The surface this nanobody covers is made of glycine-rich loops and the helices beside them, with exposed backbone, a few charged side chains and some small nonpolar patches. It belongs to a probable redox protein of the C_GCAxxG_C_C family from Denitrobacterium detoxificans.

Target sequence: MNQPDIEKRVMHAHELHERGYNCAQSVACACADLVGFDEATAFKATEGLGGGLGGATETCGAILGGAVVLGYATSHGPRDPHTKLQTYRLTSQLAQRFKQKNTSTICEELKGLTGGPVLRSCPGCIEDALRMTLALLEDAPRP

Starting nanobody: DVQLQASGGGSVQAGGSLRLSCVASQNLEGFLAMGWYRQVPGSQRERVALILIARITYAGSVEGRFTISRDNAKNSIYLQMNNLKPEDSAVYYCRAFNDDDYWGQGTQVTVSS

Structure prediction before any mutation:
């Protein structure tokens, strides 16, 4: 994917977020067409992944939205349930790259809710996770 | 768009009390975290007290002296500050978070020795 197309998707993810999509929905829905994932289904499937799983204590929703996209792109589905290790390789790299850039993957740590500084803004987390997901999609084996 | 209005600051003697209020323009149940931060000139804002879905947290320096609470019917959170010390002097900001981050404009607290 070329740089102008990446920037269009980043802008789209931010527009979705401003319309009320959570961080997971923003990332997943901005990538849905690339992997043949119905956007309305992606929206519903990722709703529970926002807000650090709703209590701020868990993984950033933007990372989890990207993980859903990577899984959808690489999984062979239930008729061939043997692709999980290749998916895990990509989703672990997503989390590792995000942590390397932003110090943490945990919602409350990123937002400075528990006593530290803000490590990354909500739009920043969406942008970072989206860019890393798009980069990993370039390397993803397809069914 | 969410608006937060903080109030209740002022000047008190050391050992005194103040109660801060923050009114949100929407229902509080829409937020994952709400609470108070404070800032002295030249420093970063620091957490004072937060209500999260599963817990309430305090900075160690205020634990036992400050109590955060909320009134969902009034869309308000409060910070009861007892046994105030000069080092509690700061601008106090309310914050709310729900995948977007919202801040009030702040209220000054000044504690005299």
């Amino acid at each position: 994917m070329n740089q102008p197309d990446i920037e269009k998707r980043v802008m789209h993810a931010h527009e979705l977020h401003e319309r009320g999509y959570n961080c997971a929905q923003s990332v997943a829905c901005a990538c849905a067409d690339l992997v043949g994932f119905d956007e309305a289904t992606a929206f519903k499937a990722t709703e529970g992944l926002g807000g650090g799983l709703g209590g701020a204590t868990e993984t950033c929703g933007a990372i989890l939205g990207g993980a859903v996209v990577l899984g959808y792109a690489t999984s062979h589905g239930p008729r061939d349930p043997h692709t999980k290790l290749q998916t895990y390789r990509l989703t672990s790299q997503l989390a590792q790259r995000f942590k390397q850039k932003n110090t943490s993957t945990i919602c409350e740590e990123l937002k400075g809710l528990t006593g530290g500084p803000v490590l990354r803004s909500c739009p920043g987390c969406i942008e970072d996770a989206l860019r890393m997901t798009l980069a990993l999609l370039e390397d993803a084996p397809r069914p | 768009d969410v608006q937060l209005q903080a109030s209740g600051g002022g000047s008190v003697q050391a050992g005194g009390s103040l109660r801060l209020s923050c009114v949100a323009s929407q229902n509080l149940e829409g937020f994952l975290a709400m609470g108070w931060y404070r800032q002295v000139p030249g420093s970063q804002r620091e957490r004072v007290a937060l209500i999260l879905i599963a817990r309430i947290t305090y900075a160690g320096s205020v634990e036992g002296r400050f109590t955060i609470s909320r009134d969902n019917a009034k869309n308000s959170i409060y910070l009861q500050m007892n046994n105030l010390k000069p080092e509690d002097s700061a601008v106090y900001y309310c914050r709310a978070f729900n995948d977007d981050d919202y801040w009030g404009q702040g209220t000054q607290v000044t504690v005299s020795s």

All structures here are computed, so every effect on binding is a prediction rather than a measurement. Residues are numbered sequentially along each chain, without an antibody numbering scheme. Each step makes changes to the parent sequence, meaning the best nanobody so far, and they carry forward only if the variant outperforms it.

What does L50N/R95G/F97Y do to the starting nanobody? Predicted affinity decreases. In the parent, L50 in CDR2 and F97 in CDR3 both rest against target L113, F97 also meets target C107, K111 and C122, and R95 hydrogen-bonds to the backbone of target K111. The variant cannot be placed reliably, so its contacts are unknown, though losing a nonpolar side chain and a long hydrogen-bond donor is a plausible cost.

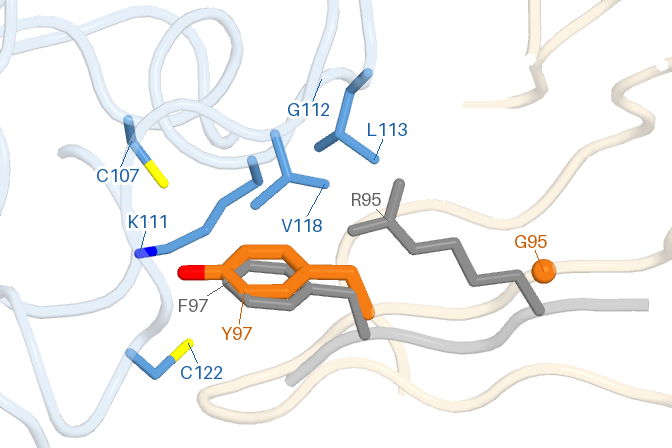
F97Y and R95G near target K111, L113 and C122, with old side chains in gray, new ones in orange and target residues in blue. In every panel, a dashed line is a polar contact in that particular model; only those that persist from model to model count as bonds in the text.

How does L52V/I53V/D100F fare? It outperforms the start in silico and becomes the parent sequence. In CDR3, D100 only grazes the target, whereas F100 lies against target H17 and P123, whose rings suit an aromatic neighbor. In CDR2, V52 settles against target G55, while position 53 stays peripheral. Binder R55 gains a hydrogen bond to the backbone of target G55, and binder L32 loosens from target G51 and G54. The new packing may explain the gain, but no change is tested alone.

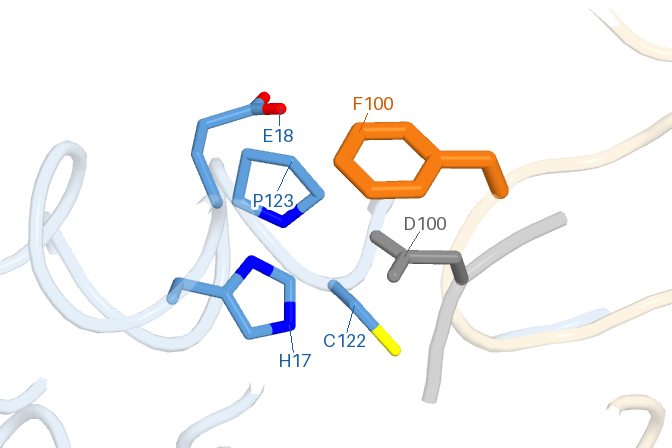
D100F beside target H17, E18, C122 and P123.

What follows from L28V/N98D/D99G? The variant is expected to be a weaker binder. Binder positions 28 and 98 make no stable contact before or after. D99, however, hydrogen-bonds to target H17 in this parent and sits against H17 and C122, which glycine only skims. Removing that side chain, and perhaps making CDR3 more flexible, is the likeliest cause.

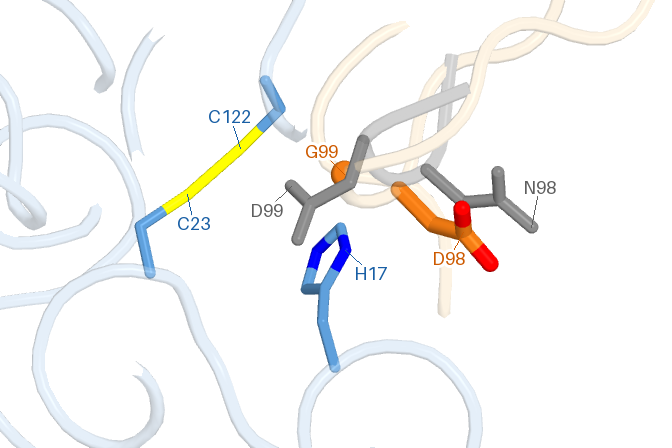
D99G and N98D with target H17, C23 and C122.

And if the changes are V52I/D99T? The pair is predicted to impair binding. T99 keeps aspartate's contacts with target H17 and C122, although it lacks the charge. The larger I52 loses valine's close fit against target G55, and binder F97 comes away from target L113. Poorer packing may be responsible, but the two changes cannot be separated.

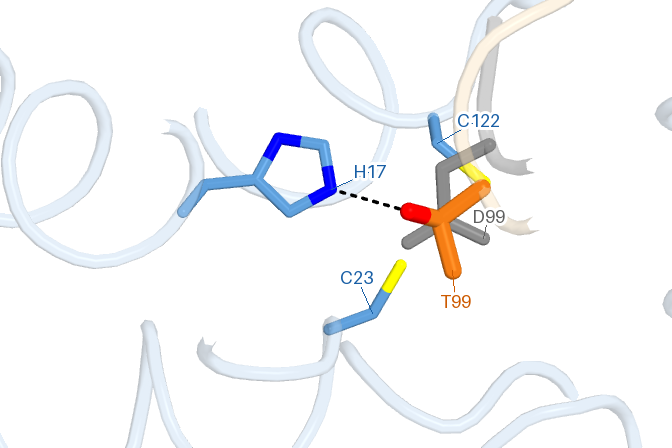
D99T alongside target H17, C23 and C122.

How does L32I/R55K compare with the parent? It underperforms in silico. In CDR1, I32 fits against target G51 and G55, closer to the glycine loop than leucine. In CDR2, however, K55 keeps neither arginine's salt bridge to target E108 nor its hydrogen bond to the backbone of target G55. Charge alone seems insufficient here, perhaps because arginine's broad guanidinium group serves two partners more easily than lysine's amine does.

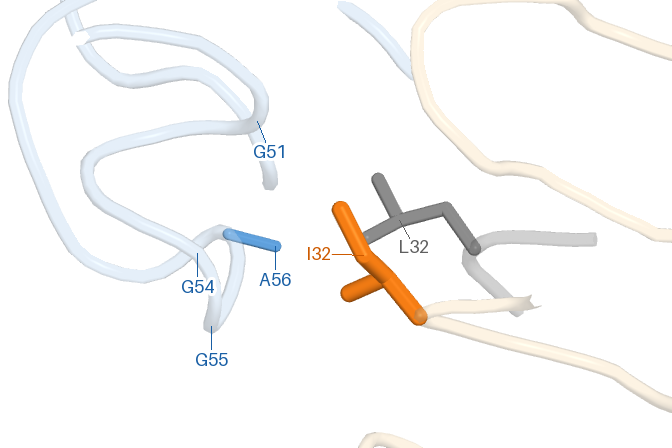
L32I by target G51, G54, G55 and A56.

What is the effect of L32Q/F97N? Predicted affinity increases greatly, making this the new parent sequence. Where L32 only brushes the glycine loop, Q32 hydrogen-bonds to the backbone of target G51 and G54, and also to target K111. N97 gives up phenylalanine's contact with target C122, but stays against K111 and L113 and adds a hydrogen bond to K111. Binder D99 gains a salt bridge to the same lysine. Together, the two amides appear to supply polar partners that the hydrophobic side chains could not.

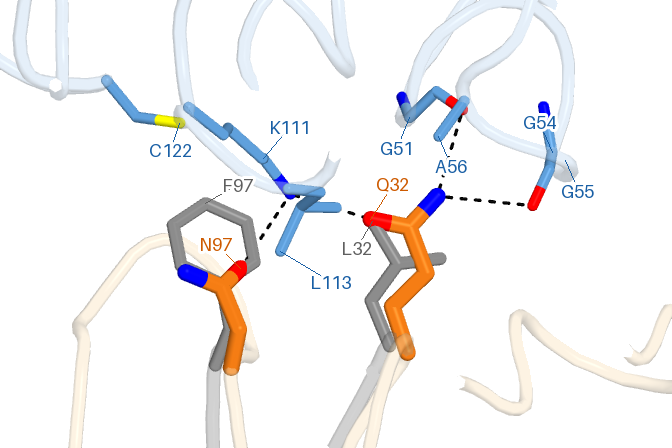
L32Q and F97N among target G51, G54, K111 and L113.

Where does D99Q/D101E lead? This variant is expected to be a much weaker binder. Q99 still touches target H17, but loses the hydrogen bond to it, the contact with C122 and the salt bridge to K111. Nearby, binder N97 loses its hydrogen bond to target K111, and binder F100 leaves target P123. Position 101 hardly reaches target V118 in either form, so the longer side chain at 99 may be unsettling CDR3.

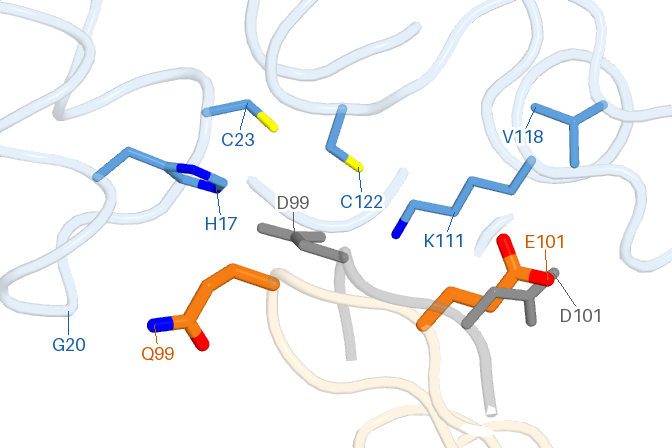
D99Q and D101E with target H17, K111, V118 and C122.

What happens with V53G/D99T? Predicted affinity decreases sharply. T99 holds the hydrogen bond to target H17 but not the contacts with K111 and C122, and binder F100 again slips off target P123. G53 loses only a glancing contact with target G54. A branched threonine may fit CDR3 poorly, or glycine may loosen CDR2; the contacts do not settle which matters more.

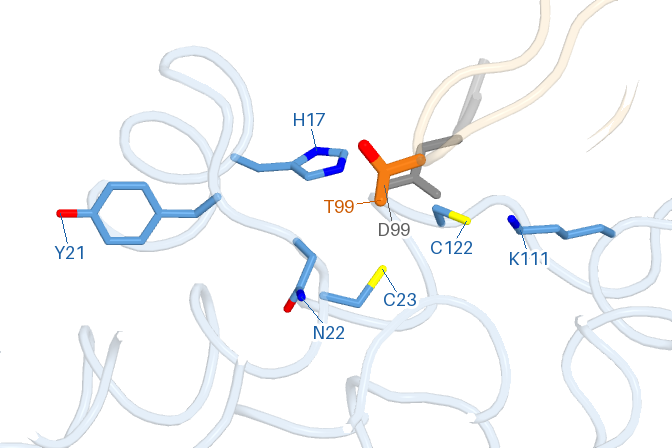
D99T near target H17, Y21, K111 and C122.

How does the nanobody respond to Q32L/F100D? Restoring these starting residues is predicted to impair binding. L32 touches target G51 and K111, but its side chain cannot form glutamine's hydrogen bonds. D100 has no lasting contact where phenylalanine meets target H17 and P123. The result fits a preference for a polar group at 32 and a ring at 100, without showing the share of each.

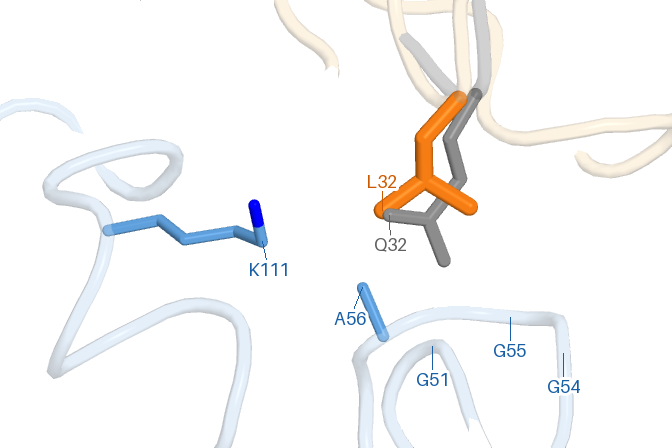
Q32L beside target G51, G54 and K111.

What comes of A33P/R55G? It underperforms in silico by a wide margin. The parent's A33 sits against target L113, and its R55 links target E108 with the backbone of target G55. No dependable model of the variant complex emerges. Glycine necessarily removes arginine's side-chain bonds, and proline could distort the backbone next to binder Q32.

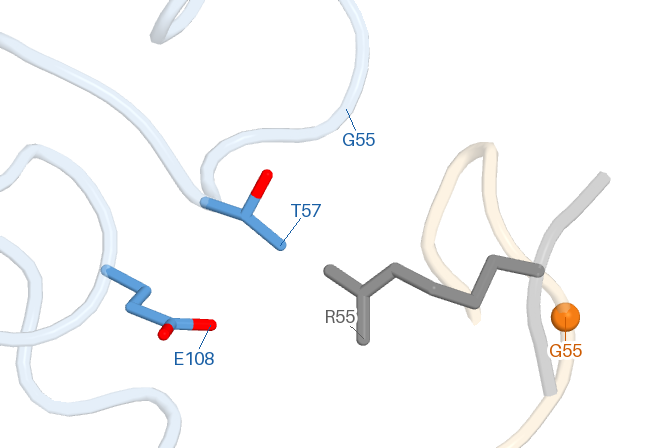
Binder change R55G with target G55, T57 and E108.

Which way does L50F/R55H move the prediction? Predicted affinity decreases. F50 covers target L113 as leucine does, but H55 makes no persistent contact, probably being too short to reach arginine's partners. Binder A33 also loses target L113, and binder F100 loses target P123. The missing arginine is a reasonable suspect, though extra bulk at 50 may contribute.

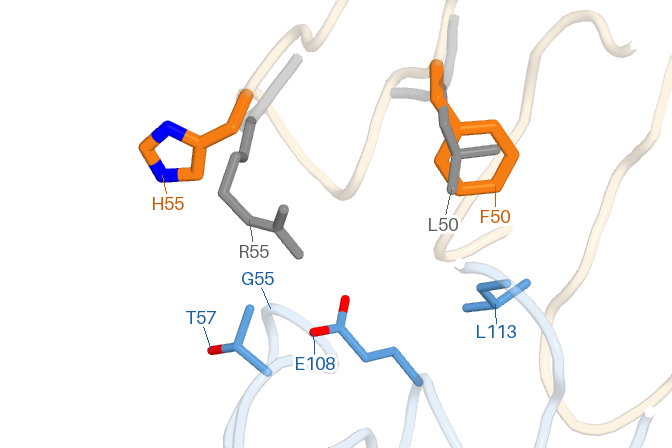
R55H and L50F near target G55, E108 and L113.

What should be expected of A33G/N97R? A weaker binder is predicted. Without its methyl group, position 33 scarcely reaches target L113. R97 still lies against target K111 and L113, but its hydrogen bond now goes to the lysine's backbone. Lost packing and a positive charge placed beside that lysine could both be costs.

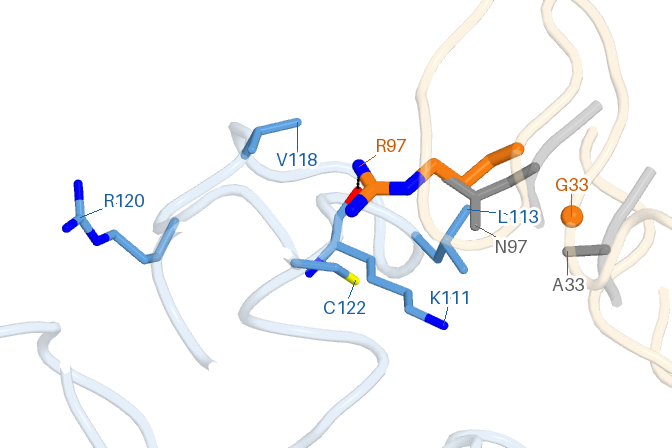
N97R and A33G with target K111, L113, R120 and C122.

How does R55F/N97Y/D101G turn out? It is predicted to impair binding severely. F55 replaces neither of arginine's bonds, Y97 touches target K111 and L113 without asparagine's hydrogen bond, and binder D99 loses its salt bridge. G101 gives up only a faint contact with target V118. The likely problem is the loss of polar interactions in CDR2 and CDR3 at once.

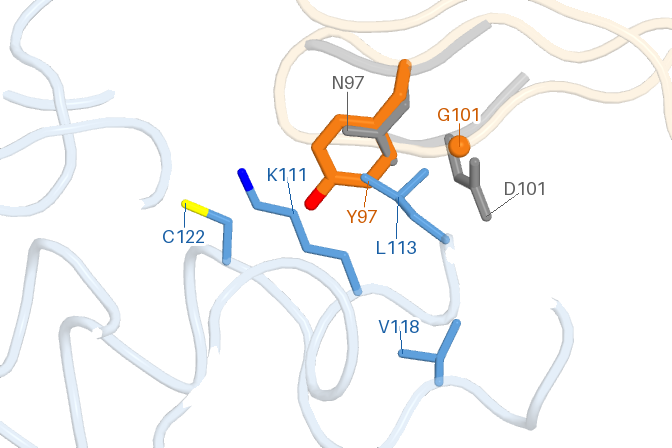
N97Y and D101G beside target K111, L113 and V118.

What about L50F/F100E? The variant underperforms in silico. Position 50 again keeps its contact with target L113, while E100 leaves target H17 and only grazes P123. Like aspartate, glutamate seems a poor substitute for a flat nonpolar ring here, although a cost from F50 cannot be excluded.

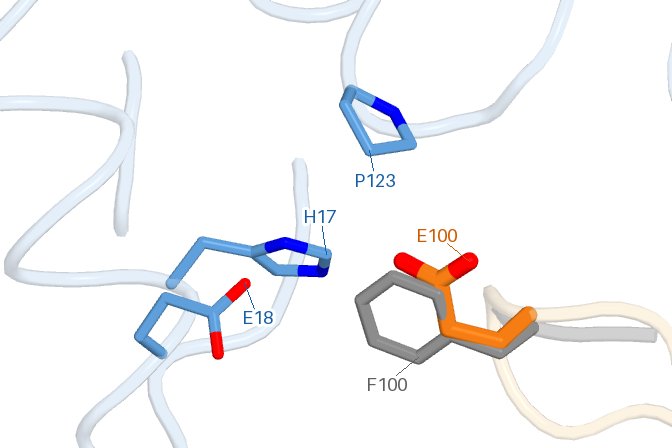
F100E by target H17, E18 and P123.

What does V52S/D99G/D101Q bring? Predicted affinity decreases steeply. The changes remove the valine that meets target G55 and the aspartate that engages target H17, K111 and C122, whereas D101 has little contact to lose. The modeled placement is too uncertain to describe new contacts, so blaming positions 52 and 99 remains an inference.

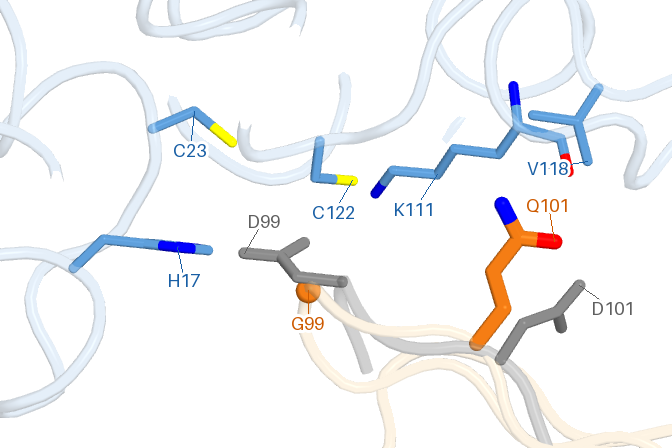
D99G and D101Q with target H17, K111, V118 and C122.

How does V53I/R55G perform? It is expected to be a far weaker binder. I53, like valine, only skims target G54, while glycine at binder position 55 loses both of arginine's bonds. The losses spread, as binder V52, D99 and F100 part from target G55, K111 and P123, respectively. This suggests that R55 helps seat the nanobody as a whole.

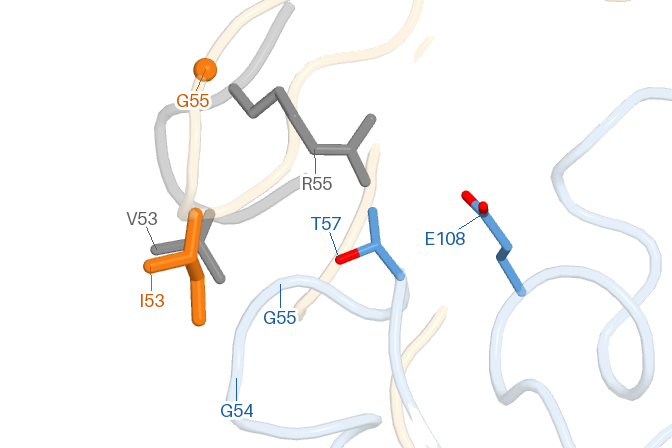
Binder changes R55G and V53I near target G54, G55 and E108.

What results from Q32Y/N97W/D99M? The combination is predicted to impair binding. Y32 hydrogen-bonds to the backbone of target G51 and A56, and W97 lies against target K111 and C122, but none of the new side chains makes a polar bond to K111. M99 touches target H17 without a hydrogen bond, and binder F100 loses both target H17 and P123. The added bulk apparently does not repay these losses.

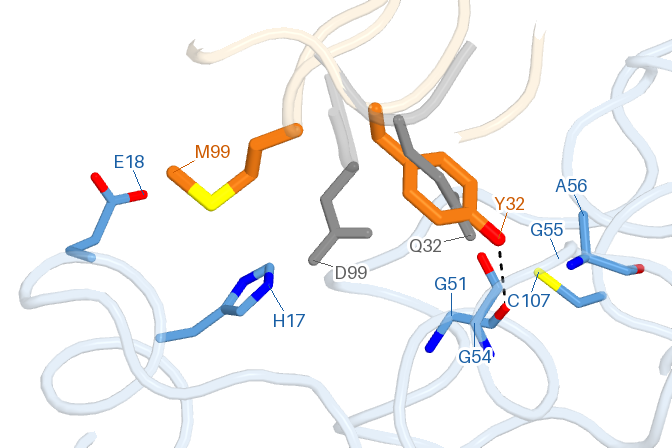
Q32Y and D99M among target H17, G51, G54 and A56.

Where does N98D/D99N leave the design? It is predicted to improve binding, and both changes are kept. N99 retains the hydrogen bond to target H17 and adds others to the backbone of target H17 and Y21, plausibly because an amide can donate hydrogen bonds as well as accept them. Position 98, previously out of contact, now bonds to target K111 through its own backbone. Position 99 loses its salt bridge and its contact with target C122, so neither appears essential. The gain belongs to the two changes jointly.

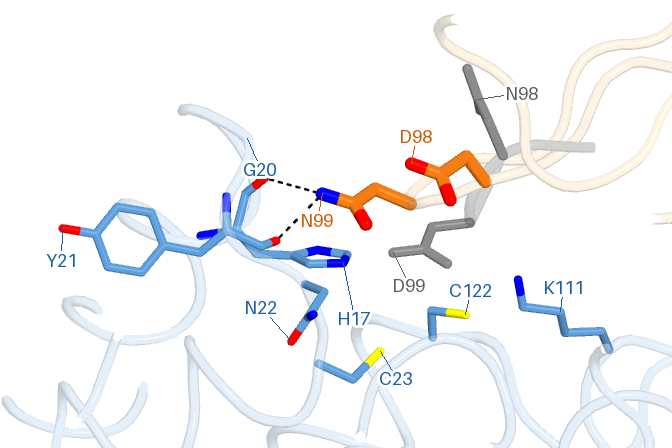
D99N and N98D with target H17, Y21, K111 and C122.

This variant is the best overall and is expected to be a much stronger binder than the start. It carries L32Q/L52V/I53V/F97N/N98D/D99N/D100F, and its interface is modeled with confidence.

Final nanobody: DVQLQASGGGSVQAGGSLRLSCVASQNLEGFQAMGWYRQVPGSQRERVALIVVARITYAGSVEGRFTISRDNAKNSIYLQMNNLKPEDSAVYYCRANDNFDYWGQGTQVTVSS

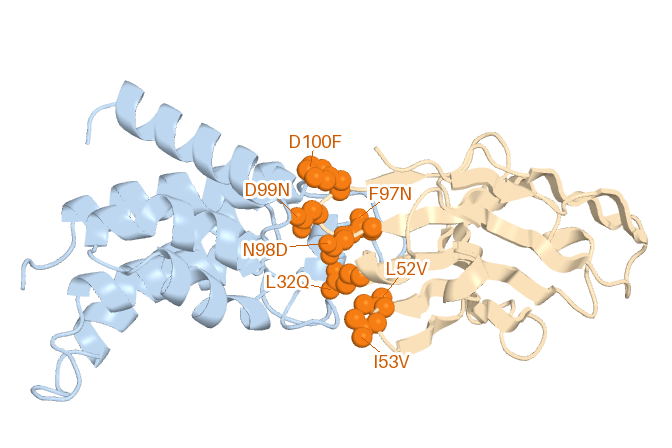
The whole final complex, with the target in pale blue, the binder in pale orange and side chains that differ from the start as orange spheres.

For this target, the predictions favor a core of amides: binder Q32 for target K111 and the backbone of G51 and G54, binder N97 for the same lysine, and binder N99 for target H17 and the backbone of Y21. They favor arginine at binder position 55, spanning target E108 and G55, while binder Y37 and R95 hold the target backbone from K111 to L113. Nonpolar contacts complete the site, with binder A33 and L50 on target L113, a compact V52 on target G55, and an aromatic F100 on target H17, E18 and P123.

Since the changes always come in groups, each preference is an inference. With that caution, the predictions argue against replacing R55, even with lysine, and against bulky residues at 97, acidic residues at 100, long side chains or threonine at 99, and glycine wherever a side chain carries a contact.